# Refining a minibinder against a small zinc finger protein

The target is a small CPxCG-related zinc finger protein from Halobacteriales: MSEFEGLADSLSCAECGETIEGGYVPADGGTLRRDEAVCETCGWGTVGHMGCAPTRGDFDAPDALVRVEDGPGDYAVGDVKE

The starting design is a 90-residue minibinder: SDEEFKREMLRKVAKIFKIIMSLYESGKGDPEVLDRLWKIAYEARRKLKKADPKDRKEIRKIHEEMKKNLLKLAKEHGEEEAVRLIEKVL

Co-folded model of the target and the binder:
């Protein structure tokens, strides 16, 4: 099962400061890089083409990029791209 | 604070990405023009990310140049809904 350490009651976007309600979090060995988490729209902004979700390569060499869904207190792990 | 001012500007760029995706998903814009608007916002984001938060003049300049370029492109291509939403947010 894809359980990651570092999920908390609340995540804040490292770029814009908004509370994350859907977003992307880089991870290493099952541990989330919480200080590099981004909300969905800032995650989109890492890609220079409309309609493209970010990948691992849009972040600083993580082992995986984790899609987190829902919101504070209720985050769920979505797609994990290794 | 200077950091919060920069974050506010980045939040405005994020709203532009959301507007563009909303227009695309609802069929209310030419996808080619929407992608060009996206690139303008993308470049503004890159510049803002690199900007020194203490240099508010540069941050404002980046924001105003983005706004000007977005509106010019949208107006030139008759993207009326995009113009309306961008003006509302920025």
């Amino acid at each position: 099962m894809s359980e990651f350490e570092g999920l908390a009651d609340s995540l804040s976007c490292a770029e814009c400061g908004e509370t994350i309600e859907g977003g992307y979090v880089p991870a290493d060995g099952g541990t989330l890089r919480r200080d590099e988490a981004v909300c969905e729209t800032c995650g989109w902004g890492t890609v220079g083409h409309m309609g493209c979700a970010p990948t691992r390569g849009d972040f600083d060499a993580p082992d995986a990029l984790v899609r987190v869904e829902d919101g504070p207190g209720d985050y769920a792990v979505g797609d994990v791209k290794e | 604070s200077d950091e919060e001012f920069k974050r506010e500007m980045l939040r405005k760029v994020a709203k532009i990405f959301k507007i563009i995706m909303s227009l695309y998903e609802s069929g209310k814009g030419d996808p080619e023009v929407l992608d060009r608007l996206w690139k303008i916002a993308y470049e503004a984001r890159r510049k803002l990310k690199k900007a020194d938060p203490k240099d508010r003049k540069e941050i404002r300049k980046i924001h105003e140049e983005m706004k000007k370029n977005l509106l010019k492109l949208a107006k030139e291509h008759g993207e009326e809904e995009a113009v309306r939403l961008i003006e509302k947010v920025l």

The site includes loop residues A14 to C16 and E18, helical residues between T41 and T46, and a loop from V47 to G51. The binder's first helix runs past target E15 and C16 toward W44 and M50, while its second lies along W44 to M50 and also reaches E15.

All structures and binding effects here are computed and would need experimental confirmation. Each candidate edits the reference, the best design so far, beginning with the starting design.

## 1. Y42W

Binder Y42, in the second helix, rests against target T46, V47 and G48. Computationally, the binder carrying Y42W binds comparably to the reference, so the edit is not kept. Tryptophan preserves those contacts and adds a hydrogen bond to the T46 backbone, suggesting that either aromatic side chain suits this surface.

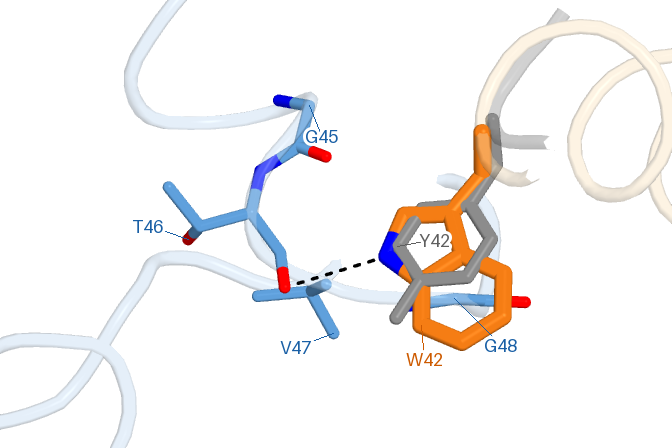
Y42W, with the old side chain gray, the new one orange and target G45 to G48 blue. Only one of the repeated predictions is pictured each time, with dashes for its possible hydrogen bonds; a bond that most other predictions lack is treated as absent in the text.

## 2. R7Q

Binder R7, in the first helix, lies against target C16. R7Q yields a binder predicted to grip more firmly, and it becomes the reference. Glutamine hydrogen-bonds to the backbone of target A14 and E15; its shorter, neutral side chain probably fits this loop edge better.

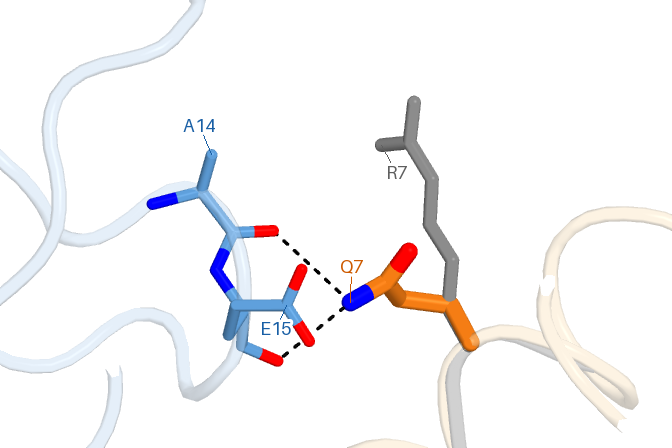
R7Q beside target A14 and E15, with the old binder overlaid on the new pose.

## 3. K15N

Binder K15, in the first helix, has no steady target contact. The K15N variant's predicted affinity stays about level with the reference, and lysine remains. Asparagine makes no steady contact either, and small shifts elsewhere in the interface appear to cancel out.

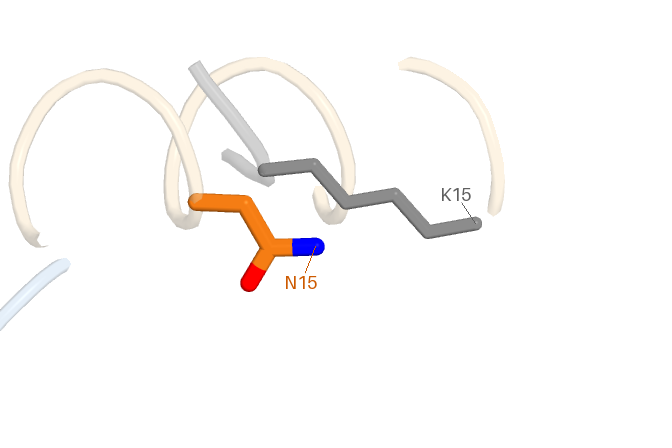
K15N, with no target residue close enough to draw.

## 4. Y42Q

This edit replaces the binder ring covering target T46 to G48 with a flexible amide. Computationally, the binder carrying Y42Q binds much less favorably than the reference and is dropped. No reliable bound arrangement emerges, so loss of the flat packing surface is only a plausible explanation.

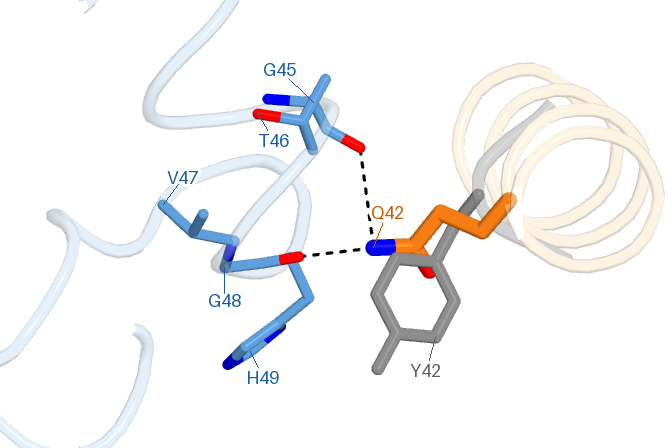
Y42Q beside target G45 to H49.

## 5. Y42L

Leucine offers target T46 to G48 a branched hydrophobic group in place of binder Y42's ring. Y42L yields a binder expected to grip far less firmly, so tyrosine stays. Its placement on the target is uncertain, but the result suggests that hydrophobicity alone is insufficient here.

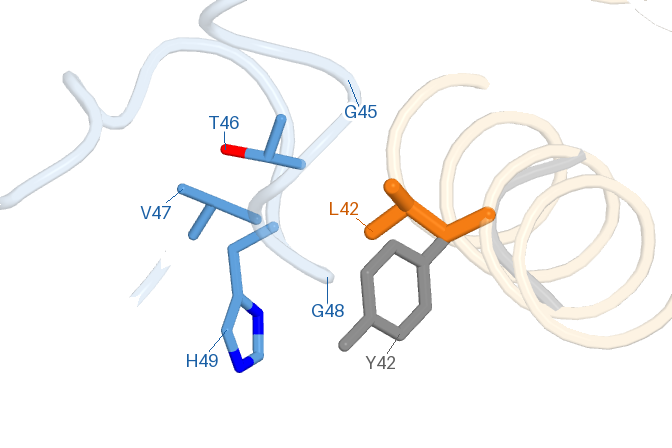
Y42L overlaid on the earlier pose, beside target G45 to H49.

## 6. A14V

The binder's own A14, in the first helix, sits against target C16. The A14V variant's predicted affinity sinks far below the reference, and alanine is retained. Valine touches target C42 instead, while binder W38 loses contact with target G45. The extra bulk may disturb a close fit against the cysteines.

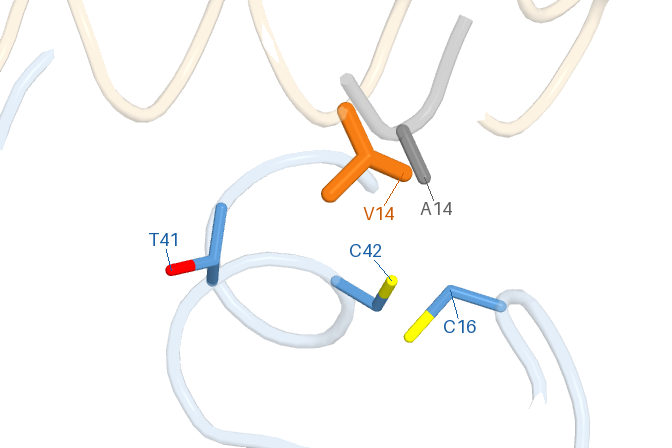
A14V beside target C16, T41 and C42.

## 7. Q7L

Binder Q7 hydrogen-bonds to the backbone of target A14 and E15. Computationally, the binder carrying Q7L binds less favorably than the reference and is set aside. Leucine only grazes those residues. It is similar in size to glutamine, so the missing side-chain hydrogen bonds are the likely cause.

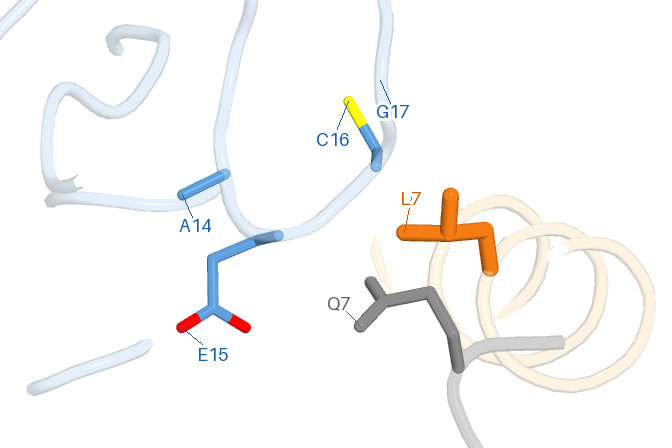
Q7L beside target A14 to G17.

## 8. R11K

Binder R11, in the first helix, leans on target C16. R11K yields a binder predicted to grip about as firmly, leaving the reference unchanged. Lysine makes the same contact, so either long, positively charged side chain seems adequate.

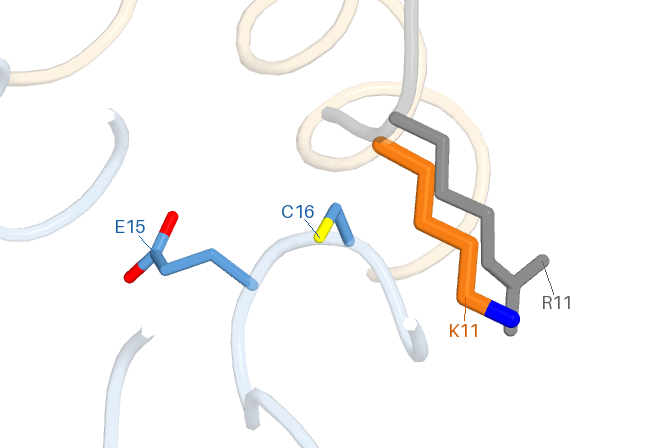
R11K beside target E15 and C16.

## 9. Y42T

Threonine retains a hydroxyl but removes the binder ring spanning target T46 to G48. The Y42T variant's computed affinity falls far below the reference, and the edit is discarded. Only the G48 contact survives, probably because threonine is too short to cover the whole stretch.

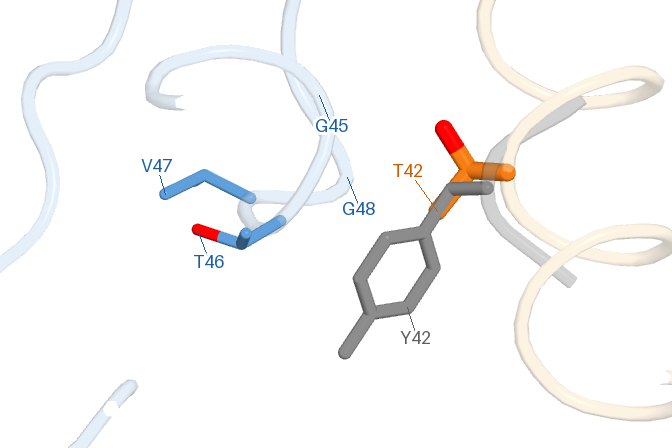
Y42T beside target G45 to G48.

## 10. K39V

Binder K39, in the second helix, just brushes target G48 and H49. Computationally, the binder carrying K39V binds comparably to the reference, which stands. Valine makes only glancing contact with G48, consistent with a peripheral position that contributes little.

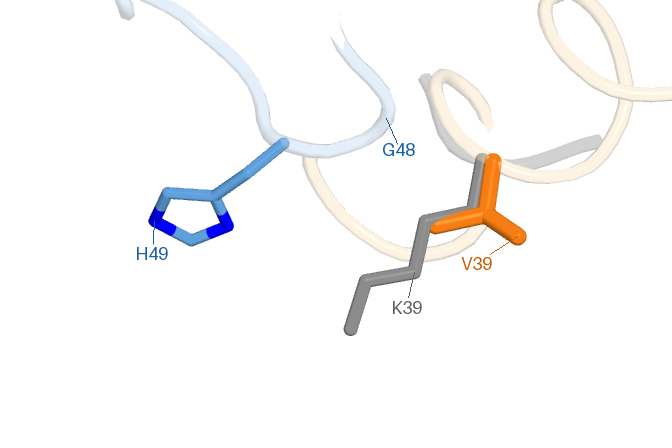
K39V beside target G48 and H49.

## 11. R45W

Binder R45, in the second helix, forms a salt bridge with target E15 and rests on T46. R45W yields a binder predicted to grip far less firmly, so arginine stays. The variant cannot be placed with confidence. Tryptophan lacks the charge to pair with E15, and its rigid bulk may also fit poorly.

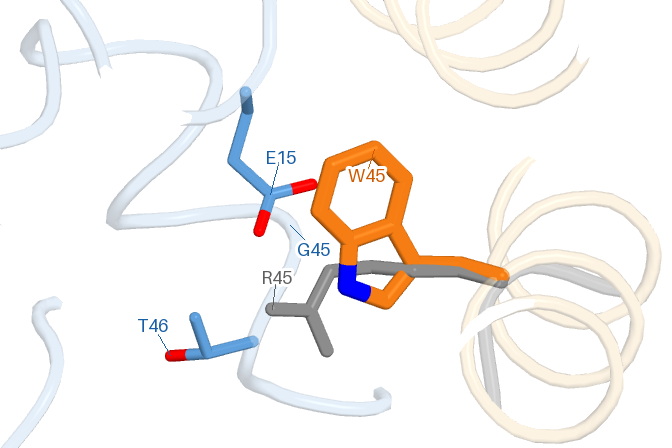
R45W overlaid on the earlier pose, beside target E15, G45 and T46.

## 12. L10V

Binder L10, in the first helix, makes only marginal contact with target E15. The L10V variant's predicted affinity rises above the reference, and the edit is carried forward alongside R7Q. Although smaller, valine settles against E15. Its compact shape probably fits the glutamate's carbon chain more snugly.

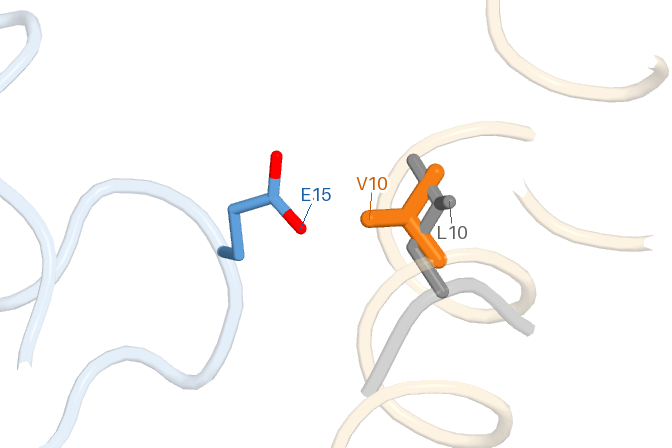
L10V beside target E15.

## 13. K18N

Binder K18, in the first helix, touches target C16 and T41 and forms a salt bridge with E18. Computationally, the binder carrying K18N binds much less favorably than the reference and is rejected.

Asparagine scarcely reaches T41, and the salt bridge is gone. Contacts around target C16 rearrange, and binder Q7 loses its hydrogen bonds to the target backbone. Lysine's length and charge may both help position the helix.

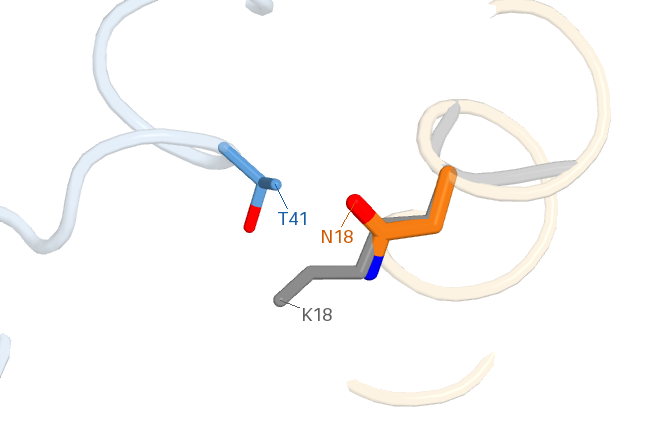
K18N beside target T41, with the old binder overlaid on the new pose.

## 14. A14F

This edit puts a large ring where binder A14's methyl group meets target C16. A14F yields a binder expected to grip far less firmly, and it is not kept. No dependable bound structure emerges, but together with the valine result, this suggests there is little room here.

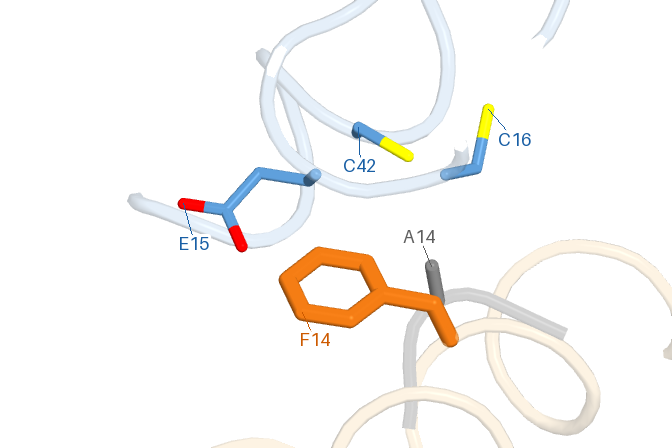
A14F beside target E15, C16 and C42.

## 15. W38S

Binder W38, in the second helix, nestles against target W44, G45, H49 and M50 and hydrogen-bonds to the V47 backbone. The W38S variant's modelled affinity drops far below the reference, so tryptophan remains.

Serine merely skims M50. Binder D35 also loses its hydrogen bond to target M50, and binder Q7 and V10 lose their interactions with target E15. The large indole ring thus appears to seat the wider interface.

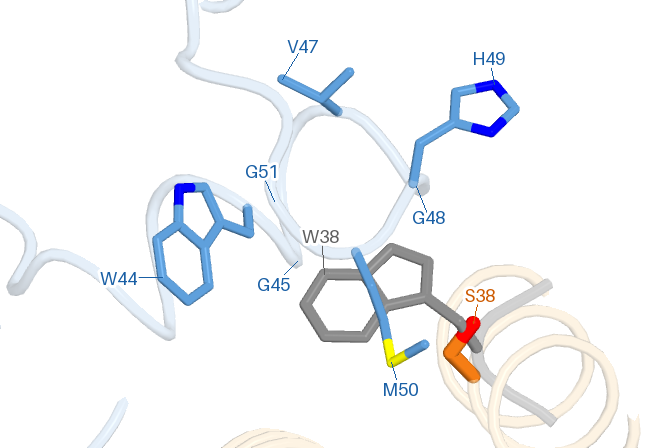
W38S beside target W44, G45 and V47 to G51.

## 16. Y42R

Arginine brings a long, charged side chain to where binder Y42 covers target T46 to G48. Computationally, the binder carrying Y42R binds much less favorably than the reference and is dropped. Its contacts cannot be reliably assigned. Of the replacements tried, only tryptophan matches tyrosine, which points to a need for a broad aromatic face.

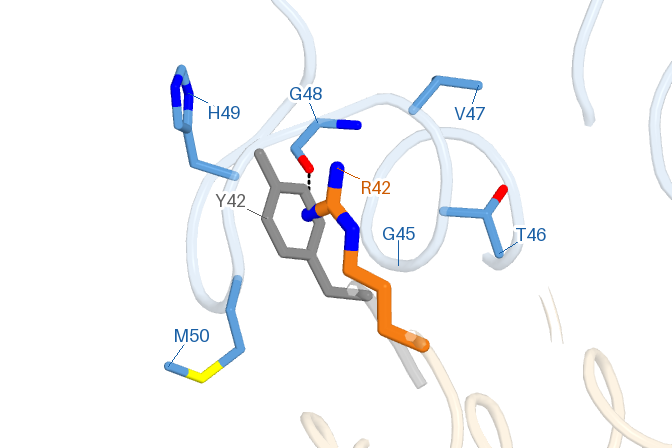
Y42R beside target G45 to M50.

## 17. V10Y

Binder V10 fits against target E15. V10Y yields a binder predicted to grip far less firmly, so valine stays. Tyrosine reaches both E15 and C16, and some neighboring contacts form, but binder Q7 loses its hydrogen bonds and binder A14 leaves target C16. The ring probably displaces the helix, costing more than the added contacts repay.

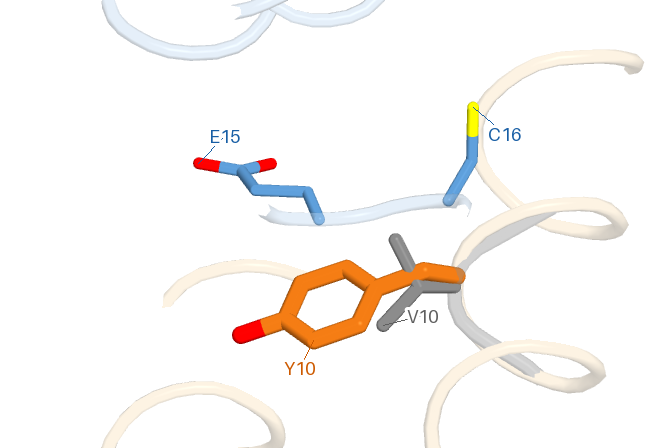
V10Y beside target E15 and C16, with the old binder overlaid on the new pose.

## The final design

The best design carries R7Q/L10V. It has a confidently modelled interface and is predicted to bind far better than the start.

Its sequence is: SDEEFKQEMVRKVAKIFKIIMSLYESGKGDPEVLDRLWKIAYEARRKLKKADPKDRKEIRKIHEEMKKNLLKLAKEHGEEEAVRLIEKVL

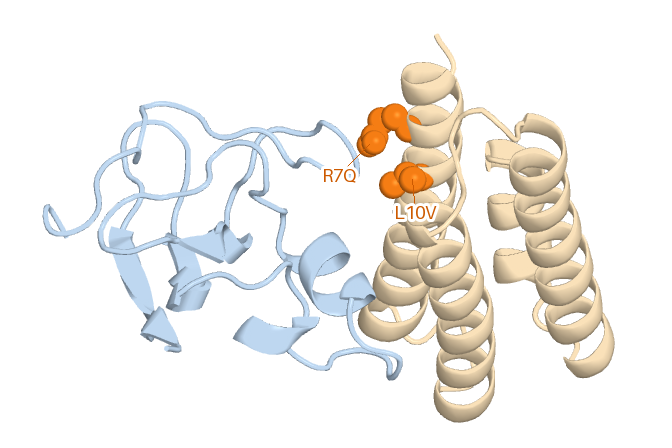
The final complex, with the target pale blue, the binder pale orange and the side chains changed by R7Q/L10V as orange spheres.

## What this target wants from a binder

Along target W44 to M50, the predictions favor large aromatic side chains: tryptophan at binder position 38, and tyrosine or tryptophan at 42. Binder I20, M21, Y24 and L34 also surround target M50, though no edit tests them.

Around target A14 to C16, they favor a close fit: glutamine at binder position 7 to hydrogen-bond with the backbone, compact valine at 10 and small alanine at 14. Long, positive side chains at binder positions 18 and 45 pair with target E18 and E15, respectively. Binder position 11 accepts arginine or lysine, and the edits tried at 15 and 39 make little difference.

The predictions argue against nonaromatic residues at binder position 42, shrinking W38, giving up either salt bridge, leucine at 7, and extra bulk at 10 or 14.